Substitutions in a nanobody against CspA

The target is the cold-shock DNA-binding domain-containing protein CspA from Nitrososphaerota.

Target sequence: MPNFCMILSLYAQLMVYTWCFLRNFNMETGTVKWFNQRKGFGFIEREGEAKDLFVHQTEVEGNIRDGDKVEFDIGESEKGPNATKVKRVE

Starting nanobody, numbered sequentially along the chain: QVQLVESGGGLVQAGGSLRLSCTASGRTSSILLIAWFRQAPGKEREFLATVWWDDGRTYYMDSVKGRFTISRDKGKNTVYLQMDSLKPEDTAVYYCTADLEDDYDADYWGQGTQVTVSS

Predicted structure:
């Protein structure tokens, strides 16, 4: 019955890959590095990431300020990711 | 500590093109990004596009995406806004602005350059 053990191991690995893939499409979190209210944009920093994410006020639900903790989706720009659906968390 | 000067504005017929320049001087090594805004008569200042100084990343508002192209030349301390397929609605004073890495609260703006698009 050795093939049953391999089949179960592959199923378990597939479930882990599926769960990790779905989690990558969920929200991400970060901290507003700064947000310029007059210009209507700013940056979100993320733990473990070298480059900050750009955010424009049209992607912000409500208001954000320097130091706020936020959640968001990752969007795409022409040369790098930007934040979309940004909202402050409590 | 950063001065910005816009140039390249003028009168152009609809469907035409213009390239604006924004030249920075002073503490240009601290520049994080340069952005373009415009202000039409009777309207509030509108963000158009930005370019990051170090790696050349760009961001465009949907209203100008595909028609306007922002770029930079670090050797000349200059950012360009290439405007194609111009419409009378693009008539405005165009401003560049800089944000610095070490002074997030400081706002640096140019004096503006007039762009007029005739039908």
């Amino acid at each position: 019955m050795p093939n049953f053990c391999m089949i179960l191991s592959l199923y378990a690995q597939l479930m882990v890959y599926t769960w990790c893939f779905l989690r990558n499409f969920n929200m991400e979190t970060g901290t507003v590095k700064w947000f310029n209210q007059r210009k209507g944009f700013g940056f979100i920093e993320r733990e473990g990431e070298a480059k900050d994410l750009f955010v424009h006020q049209t992607e912000v639900e409500g208001n954000i300020r320097d130091g706020d903790k936020v959640e968001f989706d990752i969007g795409e720009s022409e040369k790098g990711p930007n934040a979309t659906k940004v909202k402050r968390v409590e | 500590q950063v001065q910005l000067v816009e140039s390249g504005g003028g009168l152009v017929q609809a469907g035409g093109s213009l390239r604006l320049s924004c030249t920075a001087s002073g503490r240009t090594s601290s520049i994080l990004l340069i952005a373009w805004f415009r202000q039409a008569p009777g309207k509030e200042r509108e963000f158009l596009a930005t370019v990051w100084w170090d790696d050349g990343r760009t961001y465009y508002m949907d209203s100008v995406k595909g028609r306007f192209t922002i770029s930079r030349d670090k050797g000349k301390n200059t950012v360009y806004l290439q405007m194609d397929s111009l419409k009378p609605e693009d008539t405005a004073v165009y401003y560049c602005t800089a944000d610095l890495e070490d002074d997030y609260d400081a706002d640096y703006w140019g004096q503006g350059t007039q762009v007029t698009v005739s039908s």

All structures and outcomes here are computed predictions, not measurements.

1. What happens when the starting nanobody, our first template, receives T58->Y/D99->Y? Predicted binding is weaker. In the template, T58 of CDR2 only grazes target S77 and K79, while D99 of CDR3 lies against target W34 and forms a salt bridge with K39. The candidate cannot be placed reliably on the target. Losing the charge pair is a plausible cause, though the two substitutions cannot be judged separately.

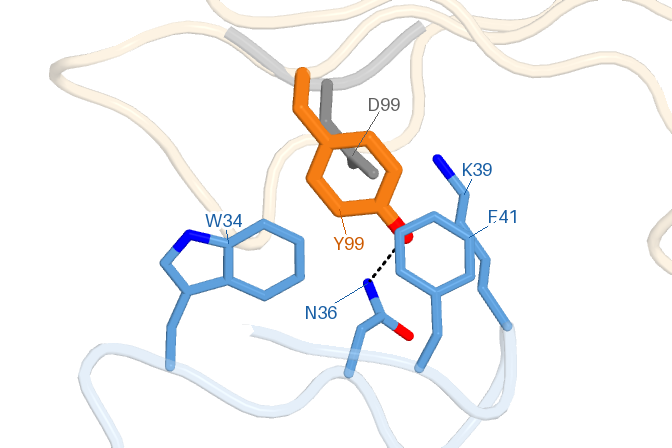
D99->Y beside target W34, N36, K39 and F41, with the old side chain gray, the new one orange and target residues blue. Here and below, any dashes link polar atoms that lie close in one sampled model; the text goes by what most predictions agree on, which may be fewer bonds.

2. What does L32->A do in CDR1? The predicted effect is negative, and the template stays. Leucine rests against the ring of target F43, whereas the alanine candidate has no dependable binding geometry. A methyl group is probably too short to supply the same hydrophobic contact.

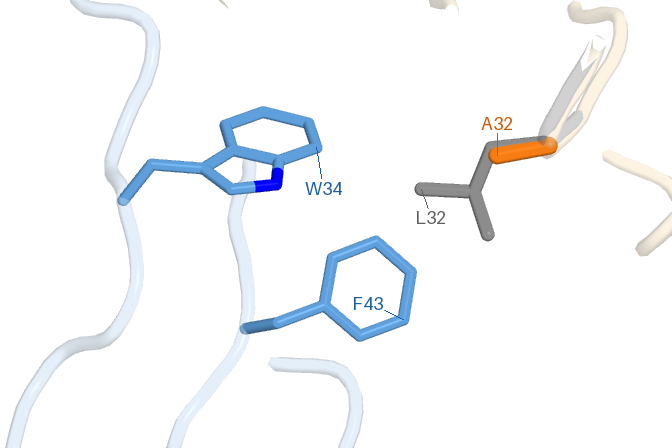
L32->A, overlaid on the earlier design's pose, with target W34 and F43.

3. How does CDR3 respond to D99->W/Y104->I? The modelled interface deteriorates. Both original residues lean on target W34, and D99 also pairs with target K39. Where the new side chains sit is uncertain, but neither can offer the lysine a negative charge. Suspicion again falls on losing the aspartate, without isolating it.

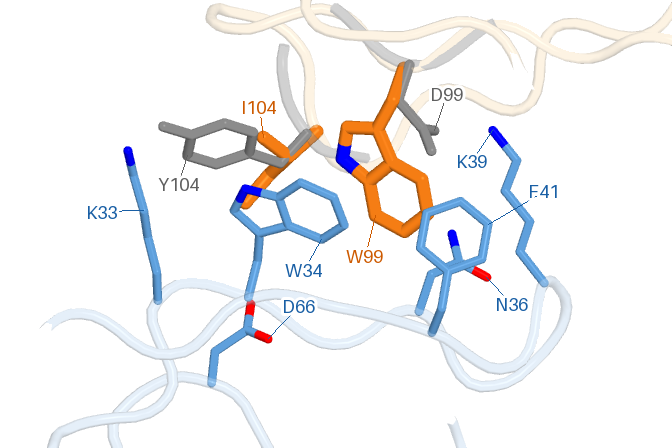
D99->W/Y104->I among target residues including K33, W34, N36 and K39.

4. And if CDR1 takes A35->I? This is a predicted loss. The small alanine already touches target F41, and with isoleucine no convincing complex emerges. A bulky side chain that branches close to the backbone may crowd a spot where a methyl group fits.

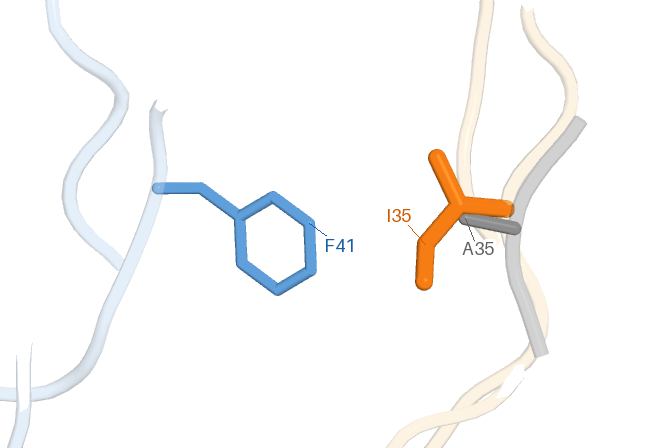
A35->I next to target F41.

5. What comes of exchanging one aromatic for another with Y59->W in CDR2? Predicted binding is stronger, and this candidate becomes the template. Tyrosine contacts target F54 and N82; tryptophan keeps both and also reaches H56. Its broader ring system probably covers this aromatic patch more fully, even though the binder's framework residue F47 loses touch with target F54.

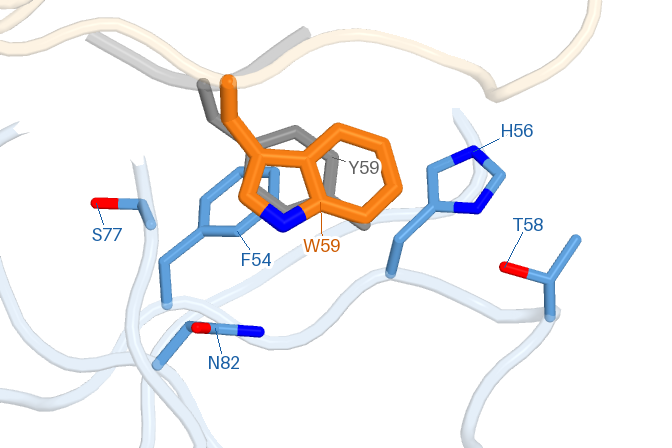
Y59->W with target F54, H56, T58, S77 and N82.

6. What about W59->S at the same position? The predicted loss is large, so tryptophan stays. The ring that lies against target F54, H56 and N82 is gone, and the candidate finds no trustworthy placement. A small polar serine presumably cannot replace that broad surface.

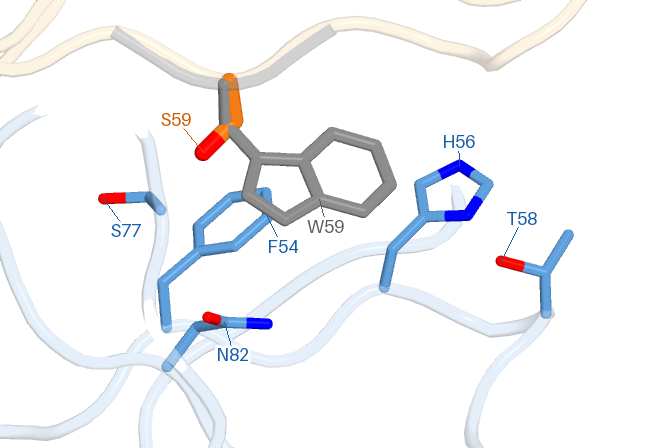
W59->S, overlaid on the earlier design's pose, near target F54, H56 and N82.

7. Does Y104->W in CDR3 make a difference? Predicted binding is about the same, and the template is retained. In the current template, tyrosine touches target K33 and W34 and hydrogen-bonds to K33. Tryptophan touches both without the hydrogen bond, while binder D99 loses a contact with target F41. The larger ring seems to bring no net benefit.

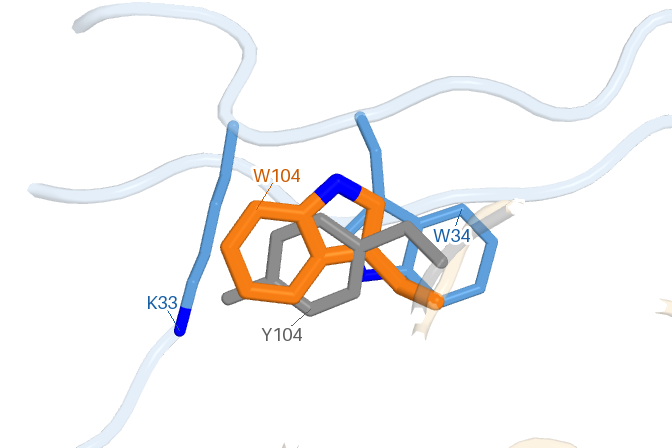
Y104->W beside target K33 and W34.

8. What should we expect from L32->F/A98->K, in CDR1 and CDR3? The modelled interface deteriorates sharply. In the template, L32 meets target F43, and the backbone of A98 hydrogen-bonds to target K39. The candidate's geometry is too uncertain to read. Phenylalanine may be too bulky, or the new lysine may repel K39, and the pair does not tell us which matters.

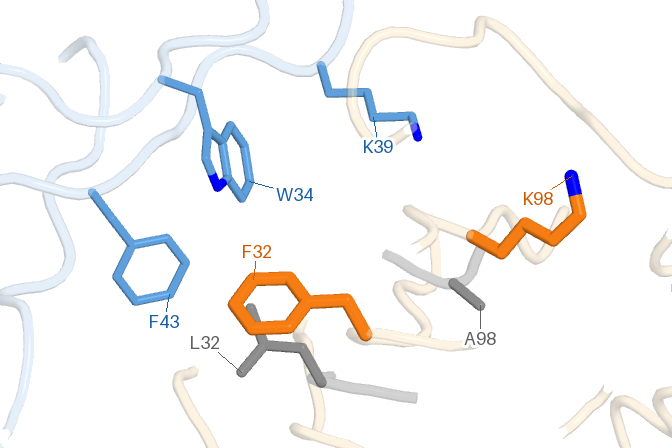
L32->F/A98->K with target W34, K39 and F43.

9. What follows from reversing a CDR2 charge with R57->D? It is predicted to be harmless but no help, so arginine remains. Either side chain lies against target K79, and aspartate adds a salt bridge with target K51. Elsewhere, binder D99 slips away from target F41. A surface charge pair may earn little because both partners must give up favorable interactions with water.

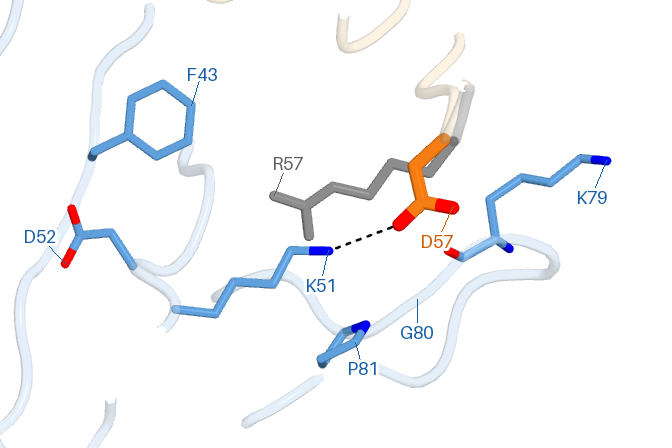
R57->D among target residues including K51, D52, K79 and G80.

10. How does T50->S/Y104->W fare? Predicted binding is weaker. T50 in CDR2 sits against target F54, which serine scarcely reaches. W104 again touches target K33 and W34 without tyrosine's hydrogen bond, and binder R57 gains a hydrogen bond to the backbone of target D52. Since Y104->W alone changes little on this template, the likely cost is the missing methyl group of threonine.

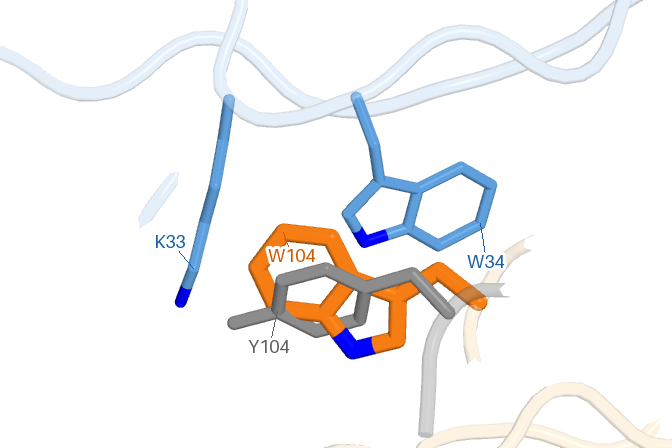
Y104->W with target K33 and W34.

11. What happens when W52->R puts a charge in place of a CDR2 ring? The result is a predicted gain, and the template now carries R52 along with W59. W52 contacts target F43 and F54; arginine keeps F43 and forms a salt bridge with target D52, despite coming near the positive target K33. It may suit this spot because its long stem can lie on a ring while its tip reaches an acid. Neighbors shift too: binder L32 leaves target F43 and joins L33 against target W34, binder F47 regains target F54, and binder W59 leaves target H56 and N82.

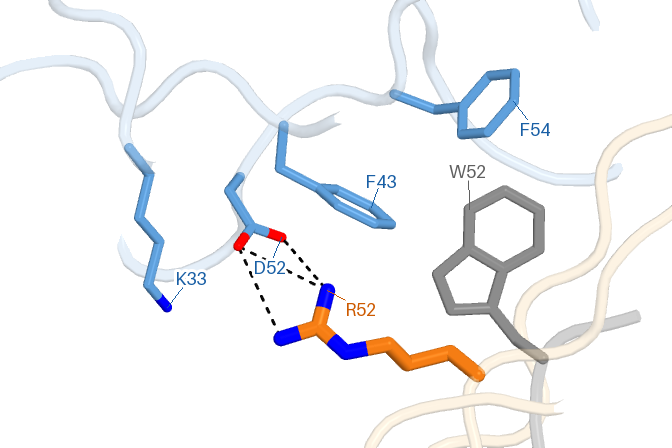
W52->R with target K33, F43, D52 and F54.

12. Where does D99->P/Y104->K in CDR3 take us? Predicted binding is much weaker. Both new residues still touch target W34, but D99's salt bridge to target K39 and Y104's backbone hydrogen bond to target N36 disappear. The binder's backbone bond to K39 is lost at A98 while one appears at A106, and binder R57 loses its polar links to target D52. Removing an acid, adding a base and constraining the loop could all be costly beside a target lysine.

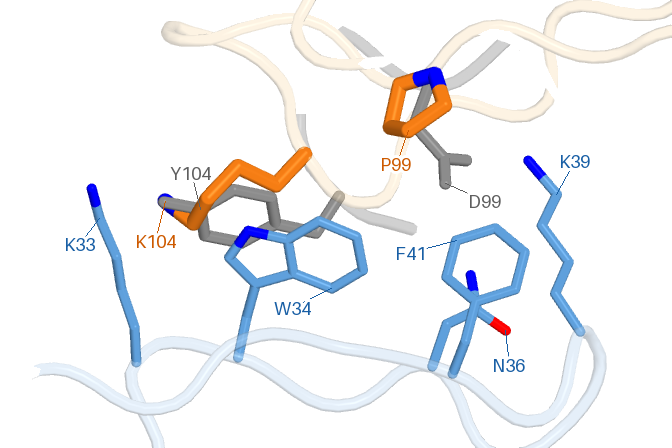
D99->P/Y104->K with target K33, W34, N36, K39 and F41.

13. What is the effect of L32->A/W59->Y on this template? The pair is predicted to be harmful. Alanine gives up leucine's contact with target W34 and finds no lasting replacement. W59 here touches target F43, F54 and G80 and hydrogen-bonds to the backbone of G80 and P81, whereas tyrosine simply rests on F54 and N82. Binder R52 and R57 lose their salt bridges to target D52, although binder D99 gains a hydrogen bond to target N36. L32->A is unfavorable alone in the starting design, so we cannot assume that tyrosine is responsible.

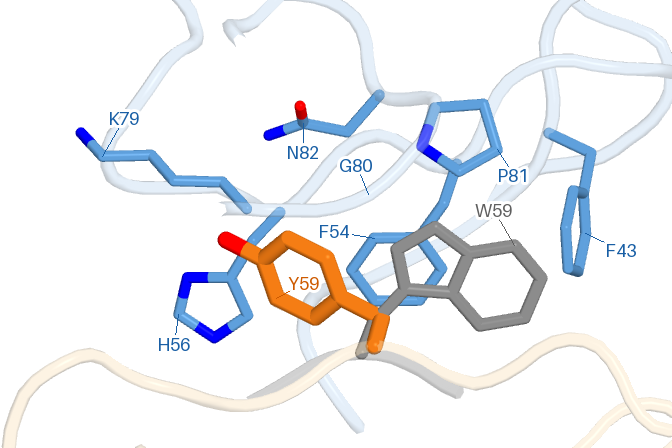
W59->Y among target residues including F43, F54, G80, P81 and N82.

14. What do we get from R57->F/A106->G, in CDR2 and CDR3? The modelled interface improves, and both substitutions enter the template. R57 forms a salt bridge and a backbone hydrogen bond with target D52, but also lies against the like-charged target K51. Phenylalanine instead settles on target F54, G80 and N82. A106 has no stable contact, and glycine only brushes target K39. Binder D54 now pairs with target K51, binder R52 bonds to the backbone of target D52 and moves clear of K33, and binder L32 regains target F43. Binder L33 and F47 let go of target W34 and F54, respectively. New aromatic packing and reduced repulsion are a reasonable explanation, but glycine's flexibility may contribute.

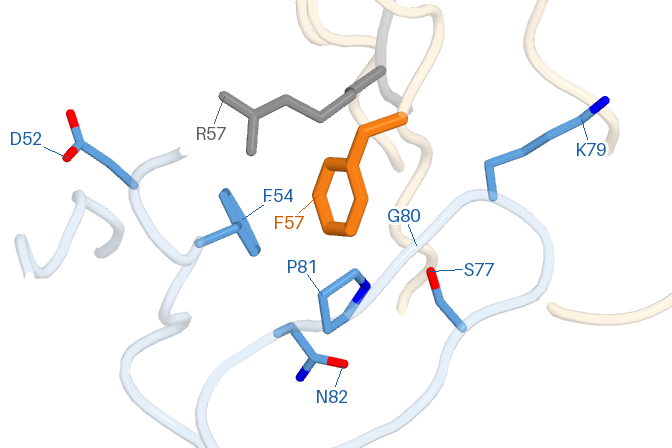
R57->F among target residues including D52, F54, G80 and N82.

15. With F57 in place, what does W59->Y do alone? The predicted effect is neutral, and W59 is kept. Either ring contacts target F54, H56 and N82. Binder F47 recovers target F54, while binder T58 loses target K79. Tyrosine now reaches H56, as it does not in the starting design, which may explain why tryptophan's advantage depends on its surroundings.

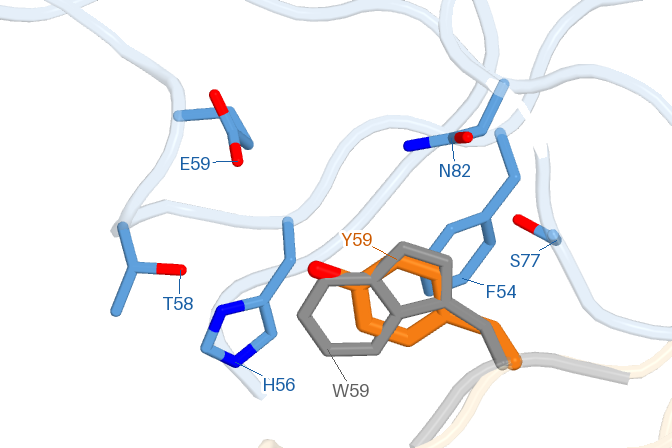
W59->Y near target F54, H56, S77 and N82.

16. How does the interface take A35->L/R52->L, in CDR1 and CDR2? The predicted effect is negative. L35 still touches target F41 and L52 still touches target F43, but arginine's hydrogen bond to the backbone of target D52 is gone. The binder's framework residues F37 and F47 lose F41, and its L33 loses F43, although its D99 gains contacts with target N36 and F41. Leucine at 35 may push its neighbors off the target, and the lost polar bond may add to the cost.

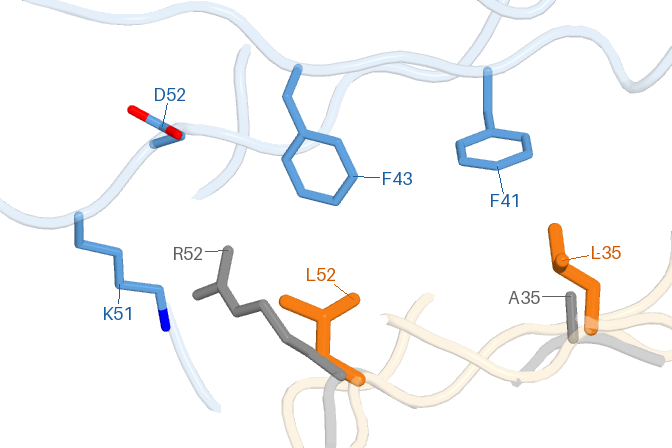
A35->L/R52->L with target F41, F43, K51 and D52.

17. What if CDR3 receives Y104->P? Predicted binding is essentially unchanged, and the template keeps tyrosine. Proline lies against target W34, as tyrosine does. Its small nonpolar ring apparently supplies enough contact, which suggests that this position need not be aromatic.

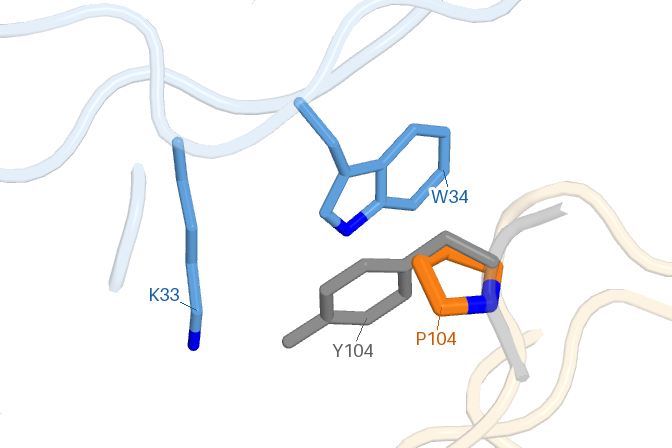
Y104->P beside target K33 and W34.

18. And what does proline do in CDR1, as A35->P? It is predicted to be harmless, with no gain to carry forward. Proline preserves alanine's contact with target F41. Binder D99 also picks up F41, while binder R52 comes near the like-charged target K51. Taken with the isoleucine and leucine candidates, this suggests that position 35 accommodates compact side chains.

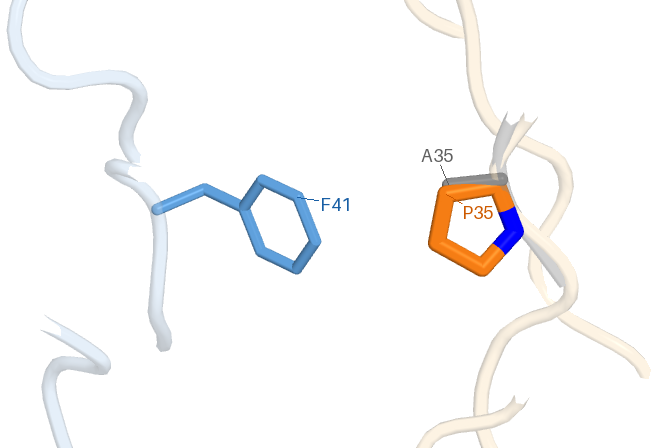
A35->P next to target F41.

The best design is candidate 14, which carries W52->R/R57->F/Y59->W/A106->G relative to the start. Its predicted binding is much stronger than that of the starting nanobody, and its interface is modelled with confidence.

Final sequence: QVQLVESGGGLVQAGGSLRLSCTASGRTSSILLIAWFRQAPGKEREFLATVRWDDGFTWYMDSVKGRFTISRDKGKNTVYLQMDSLKPEDTAVYYCTADLEDDYDGDYWGQGTQVTVSS

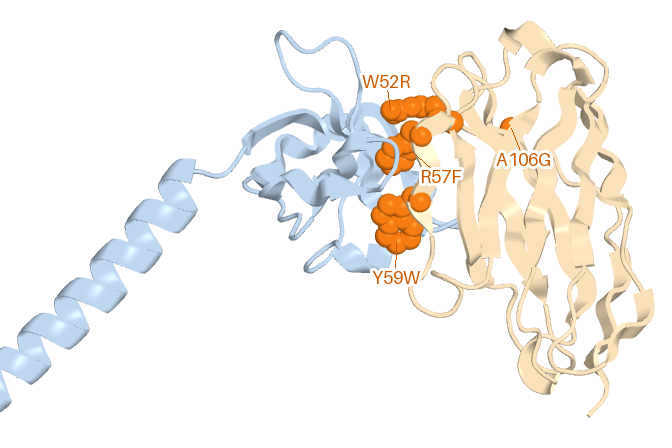
The whole final complex, with the target pale blue, the binder pale orange and side chains that differ from the start as orange spheres.

So what does this target want from a binder? The predictions favor closely fitted cover for its aromatic residues W34, F41, F43, F54 and H56. In CDR1, that means leucine at 32, beside L33, and a compact alanine or proline at 35, leaving framework F37 and F47 free to reach target F41. In CDR2, they favor threonine at 50, arginine at 52 to span target F43 and D52, and a large aromatic at 59, where tryptophan is matched by tyrosine in the final setting. Phenylalanine at 57 extends this cover, though its predicted benefit is seen only together with G106. Binder position 104 is more permissive, accepting tyrosine, tryptophan or proline against target W34.

Around these rings, the favored design meets the target's basic residues with acids: binder D99 with target K39, D107 with target R38, and D54 and D55 with target K51. The predictions argue against shortening binder 32 or 50, putting a bulky branched residue at 35, or replacing the ring at 59 with serine. They also suggest keeping D99 and avoiding new lysines in CDR3, although that evidence comes entirely from paired substitutions.